User: What chemical problem does this site on the Lj965 prophage protein pose?

Expert: It combines an exposed strand edge, nonpolar patches and acidic side chains, so a binder must satisfy backbone hydrogen bonds, oily surfaces and charges together. All structures and outcomes here are model predictions, and experiments might show something different.

User: The target is: MDLEKLSDNEVDELIDEAKHFFESFTLNVPLGKFNEDHIVLGESSNLKYVWHGYKGRLDTKYSLHIRFKQNNAHLVRLCINGTRHHNYDGTIVEGNHIHLYRYVNNSIVSYAYPLDDYIFNSNDELENAIEKFLQFVHIRTDKNDTSRQALN

The starting minibinder is: RADSATVVHVLPADRELVGVSATRDADGRISAVTLTFRRKGSDLKFGRAEPLAEPLDADATVRVLVRRPGASEPSAIYDATFRNGELASLVRR

Modelled complex:
Amino acid sequence: MDLEKLSDNEVDELIDEAKHFFESFTLNVPLGKFNEDHIVLGESSNLKYVWHGYKGRLDTKYSLHIRFKQNNAHLVRLCINGTRHHNYDGTIVEGNHIHLYRYVNNSIVSYAYPLDDYIFNSNDELENAIEKFLQFVHIRTDKNDTSRQALN
Amino acid sequence: RADSATVVHVLPADRELVGVSATRDADGRISAVTLTFRRKGSDLKFGRAEPLAEPLDADATVRVLVRRPGASEPSAIYDATFRNGELASLVRR
């Protein structure tokens, strides 16, 4: 599997692969902007990812993503109340969209889709959107998951 | 000088409150509380900072009303007592 040239089927397989956070943490949402990164492990692939959470000053503007640690390419990115996005093929999506990794014309792009067919809702509170995002990319948070043991 | 406050937090039924802490301002007064919660059965915790209408003495009590989405009545009531800005007790009513 070449992270620089993933097929759409390989992207779907990596999205659906069971994953877990490397360490336990509390995700603290302050009154203002926040930015957090946390390491994620793919349980079959042994790939390392970074999960990223961002909130603007208002609780209604946020973005979440998971990217490969190796090359920083985004596998999935959710944008809520973000900016309009222009895809490489001329498709335009508004500020509520989800990006998927695509390999097109010998390059990686982050292709944006409207949320209509996805579990995400622009009215979701950040914590609920985070839980849905973890569900979407199959990051497990159950207490009995022995593969999420502390390493420090 | 204010030494008590009530905060309301809407929390889905599959979540539980697991902690309360205080943020102090430059004058040493409690300016916000952080409510820590999780989905039942999960080891992922969220902390949410809640501002206070006015700063409290570092020795204060904050009542936390937990409501479910769409409900008018709290599903749980907690009294968090702070001493010198640190949580001294958290009692469910």

In the binder, A32 only grazes target L31. Does A32Y make the association less stable?

Expert: No, it is predicted to become more stable. Y32 packs against target L31, probably because the ring spans a gap alanine cannot. This design becomes the current lead.

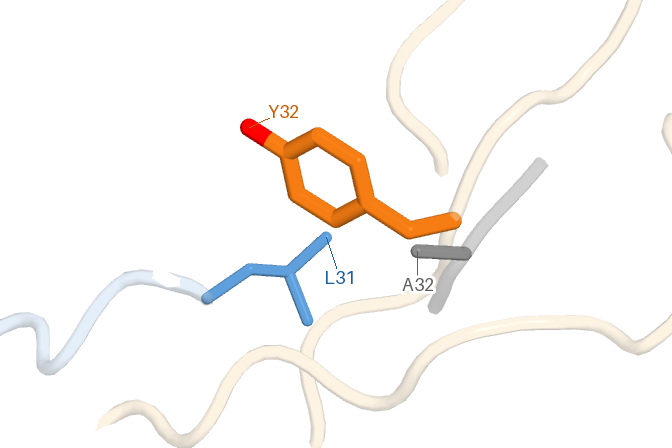
A32Y near target L31, with the old side chain gray, the new one orange and target residues blue. Dashes in these pictures mark polar contacts in a single prediction; a bond that most other predictions lack is treated as absent in the text.

User: Binder E50 skims target L31, and G85 has no lasting contact. Does E50L with G85A enhance binding?

Expert: Yes, predicted binding improves, and both carry forward. The contacts don't explain it: neither position gains any, and binder D43 loses its salt bridge to target R148.

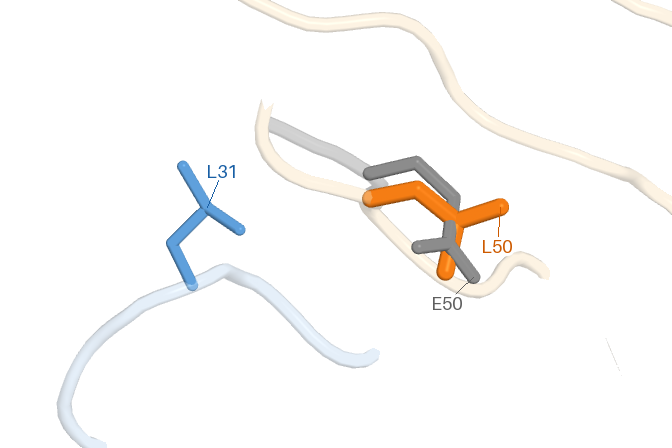
E50L beside target L31.

User: Binder R15 brushes target N128 and E131, while F46 rests on target L27, E127, I130 and E131. Does R15H with F46Y reduce binding?

Expert: No, it increases predicted binding, and both stay. Y46 keeps that packing and hydrogen-bonds to target E131, which H15 only grazes. Binder P12 and R39 also gain packing on target N128 and E131, respectively. The hydroxyl plausibly suits this partly acidic patch, though neither swap is isolated.

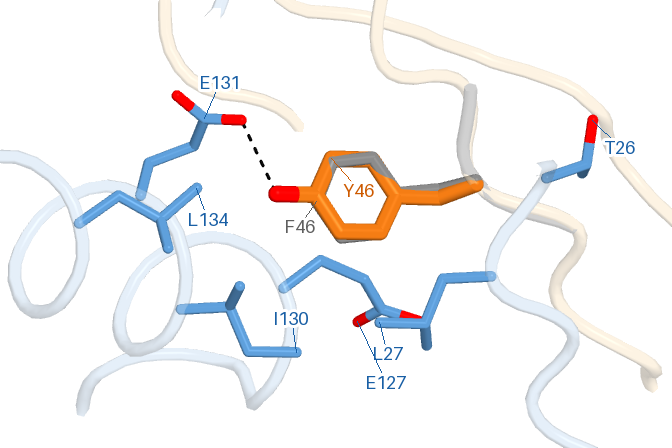
F46Y among target L27, E127, I130 and E131.

User: Binder K45 lies against target T26 and pairs with L27's backbone, next to Y46 and its bond to target E131. Which binds more tightly, K45P with Y46F or the current lead?

Expert: The current lead, by a large predicted margin. The variant has no reliable pose. Earlier leads had F46, so I suspect proline, which tends to distort a paired strand.

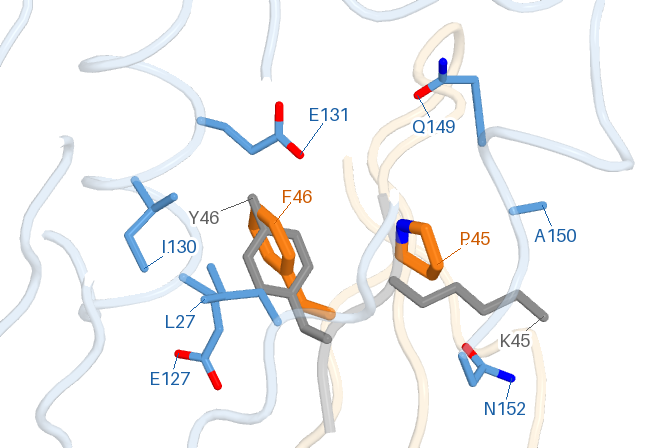
Y46F and K45P, with target L27, E127, I130 and E131.

User: Binder R39 forms salt bridges with target E131 and D142 and hydrogen-bonds to T141. Binder R48 covers target V29 and bridges to D59 and E127. Is binding gained or reduced with R39A plus R48P?

Expert: Sharply reduced in the prediction, with no credible placement. Both positive charges facing those acids disappear, and proline enters the pairing strand. Either could be responsible.

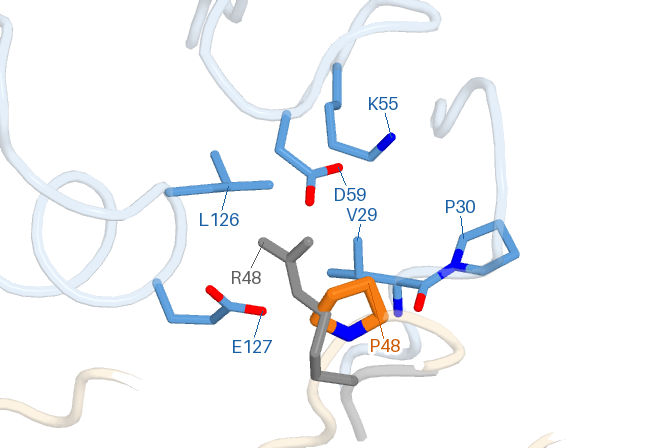
R48P laid onto the earlier pose, near target V29, D59 and E127.

User: Binder L44 nestles against target F25 and T141. Gain, loss or no change from L44Q?

Expert: A large predicted loss, leaving the pose uncertain. This lone swap suggests that a polar amide cannot replace leucine's nonpolar packing there.

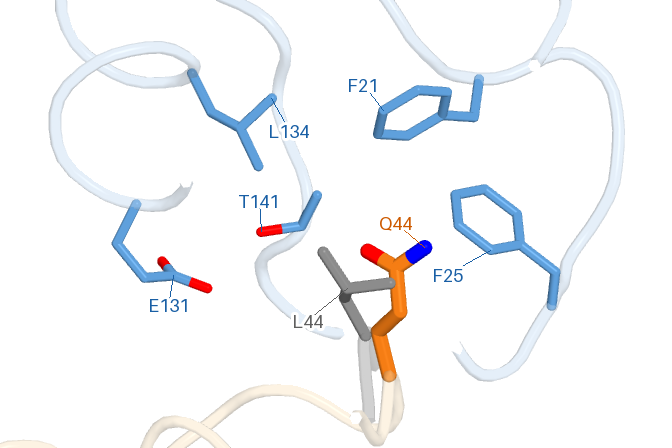
L44Q laid onto the earlier pose, near target F25 and T141.

User: Back to the binder arginines that bridge the target's acids: does R39Q with R48Y make the association less stable?

Expert: Yes, far less stable in the model, with no dependable pose. Both replacements can hydrogen-bond and neither is proline, so lost charge is a likely cause, though the positions aren't separated.

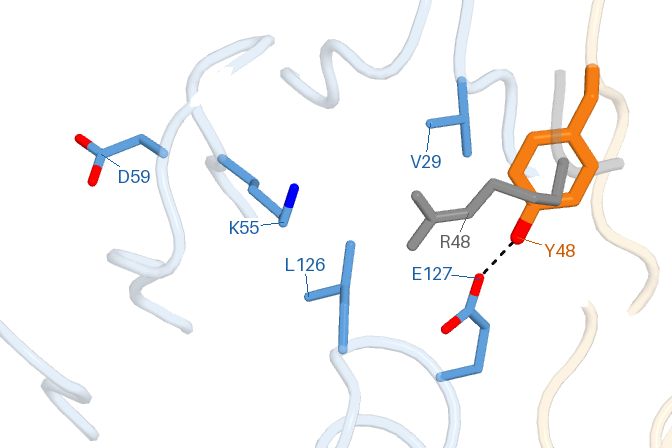
R48Y near target V29, D59 and E127.

User: Binder S42 hydrogen-bonds to target T141, and G47 pairs with the backbone of target L27 and V29. Does S42A with G47N enhance binding?

Expert: Yes, it is predicted to, and both join the current lead. N47 retains the pairing, packs on target T26 and N28, and hydrogen-bonds to N28. A42 loses serine's bond and only brushes target T141, D142 and K143. Filling the space beside glycine may be what helps, but the swaps come together.

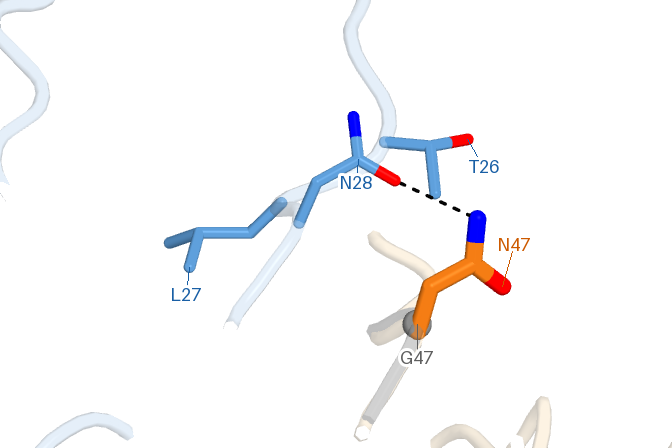
G47N beside target T26, L27 and N28.

User: Binder L44 sits on target F25 and T141; A49 pairs with target V29 and touches P30 and L31. Does L44I with A49L reduce binding?

Expert: Yes, the predicted drop is large. Yet I44 keeps the same partners, L49 loses only target P30, and binder K45 gains contacts with target F25 and T26. Isoleucine's branching or the extra bulk at 49 may fit poorly, but the contacts don't settle it.

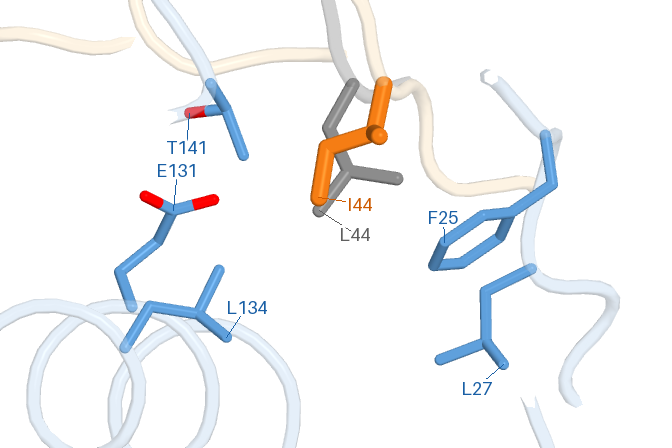
L44I near target F25 and T141.

User: Binder H9 lightly touches target E125 and E127, and L44 still rests on target F25 and T141. Which binds more tightly, H9Y with L44E or the current lead?

Expert: The current lead is predicted to, by far; the variant cannot be placed reliably. A carboxylate beside target F25 and near E131 is the likely problem, echoing L44Q, although H9Y may contribute.

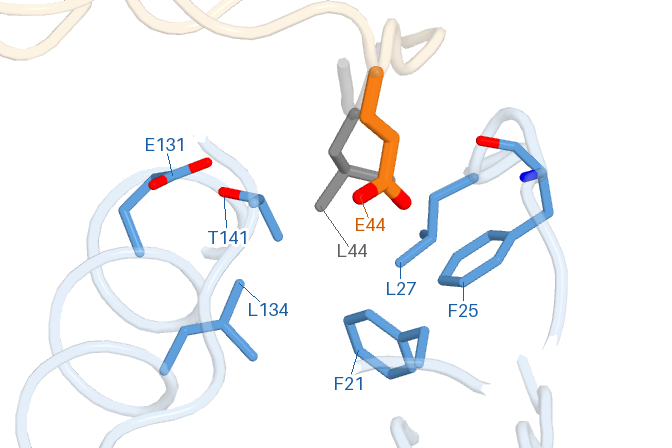
L44E laid onto the earlier pose, near target F25, E131 and T141.

User: Binder Y32 leans on target L31, while D43 bonds to target T141 through the backbone and packs on K143. Is binding gained or reduced with Y32F plus D43H?

Expert: Greatly reduced, the model says, with no trustworthy pose. Phenylalanine keeps the ring, so losing the negative charge near target K143 seems the likelier cause, though that is unproven.

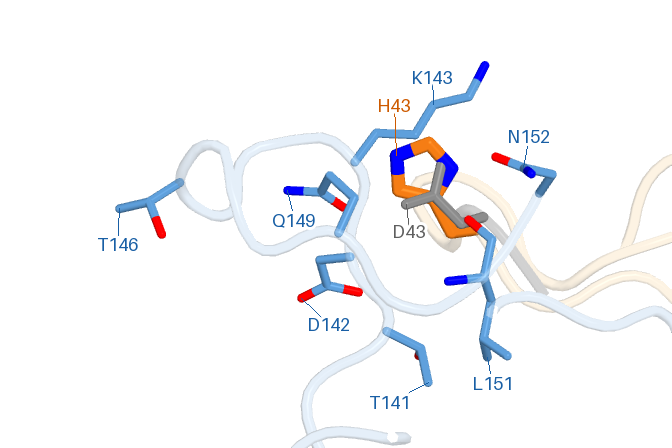
D43H near target T141, D142 and K143.

User: Binder A42 just skims target T141, D142 and K143. Gain, loss or no change from A42G?

Expert: Essentially no predicted change, so the current lead stands. The pose shifts and G42 grazes target R148. Binder P12 and A13 find new contacts, while V10 and Y32 lose packing. The methyl appears dispensable.

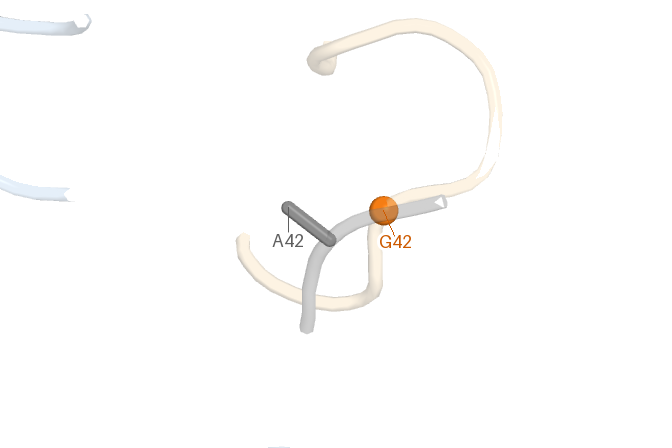
A42G with the old binder laid onto the new pose and no target residue close enough to draw.

User: Binder P12 packs on target N128, and A42 has only those glancing contacts. Does P12Q with A42Y make the association less stable?

Expert: Yes, much less stable by prediction. Q12 still meets target N128 and Y42 packs on T141, but binder R39 loses its bonds to target T141 and D142. The ring may crowd R39 out, though losing proline could matter too.

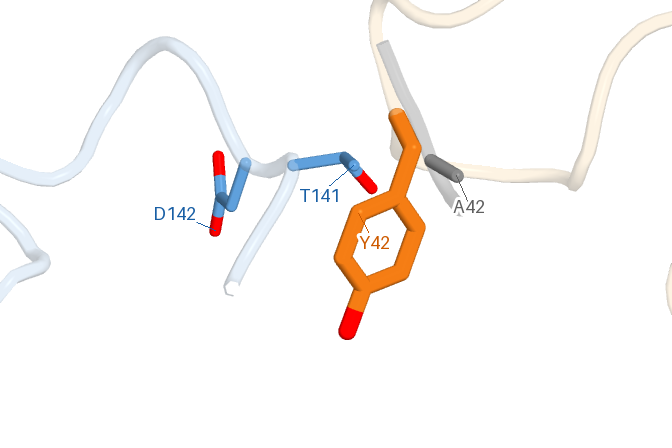
A42Y beside target T141 and D142.

User: Binder R48 reaches target V29, D59 and E127, and A49 contacts target V29, P30 and L31. Does R48K with A49T enhance binding?

Expert: No, predicted binding falls. K48 keeps the salt bridge to target E127 but loses D59 and V29, and T49 loses target P30. Arginine's broader head probably spans both acids better, though threonine may share the blame.

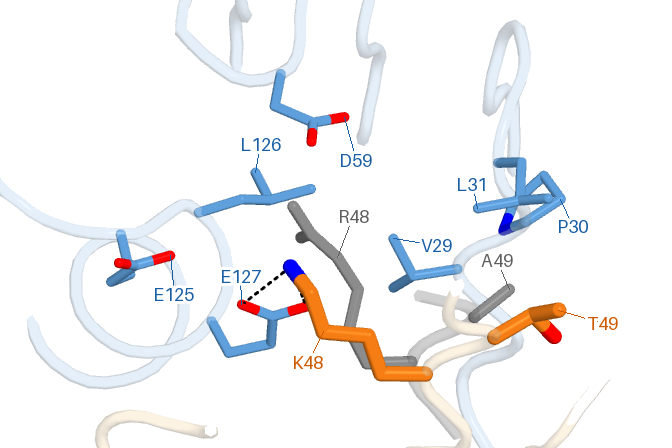
R48K and A49T near target V29, P30, L31, D59 and E127.

User: Binder N47 contacts target T26 and N28, and both it and A49 pair with the target strand. Does N47V with A49R reduce binding?

Expert: Yes, the model shows a steep drop and no convincing pose. Valine cannot make the side-chain bond to target N28, and arginine may overcrowd the space by target P30. Every enlargement of A49 loses, but always alongside another swap.

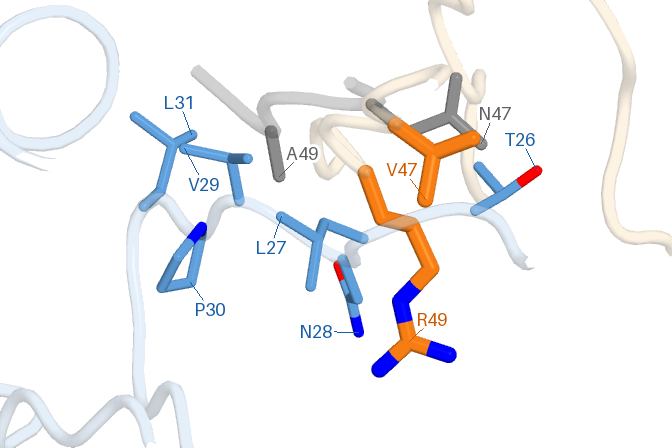
N47V and A49R along target T26 to L31.

User: Binder L44 touches target F25 and T141, and N47 hydrogen-bonds to target N28. Which binds more tightly, L44Y with N47M or the current lead?

Expert: Neither; they are predicted to be about equivalent, so the current lead stays. Y44 adds packing on target F21, E131 and L134 and a hydrogen bond to E131. M47 keeps its packing and pairing but loses the bond to target N28, and binder R39 loses its bridge to target D142. Gains and losses may cancel.

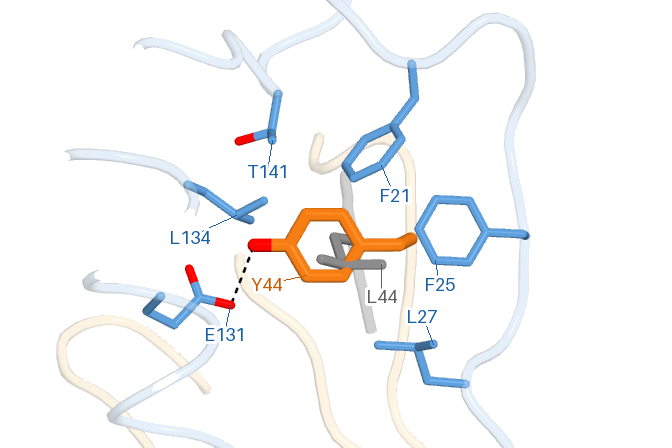
L44Y among target F21, F25, E131, L134 and T141.

User: Which design is best overall?

Expert: The one carrying R15H, A32Y, S42A, F46Y, G47N, E50L and G85A. It has a confidently modelled interface and far better predicted binding than the start.

Its sequence is: RADSATVVHVLPADHELVGVSATRDADGRISYVTLTFRRKGADLKYNRALPLAEPLDADATVRVLVRRPGASEPSAIYDATFRNAELASLVRR

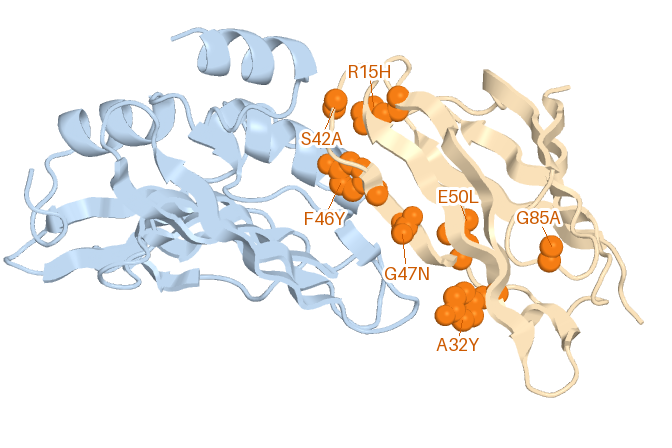
The final complex, with the target pale blue, the binder pale orange and changed side chains as orange spheres.

User: What does this target want from a binder?

Expert: The predictions favor a binder strand, positions 45 to 49, paired with target L27 and V29, flanked by arginines at 39 and 48 facing the target's acids. They favor leucine at 44 against target F25, with tyrosine apparently tolerated, and tyrosine at 32 against target L31. The best design also has Y46 bonding to target E131, N47 bonding to target N28, D43 beside target K143, and small residues at 42 and 49.

They disfavor glutamine at 44. On the weaker evidence of paired swaps, avoid glutamate or isoleucine there, proline in the pairing strand, replacing the arginines or D43, and bulk at 42 or 49.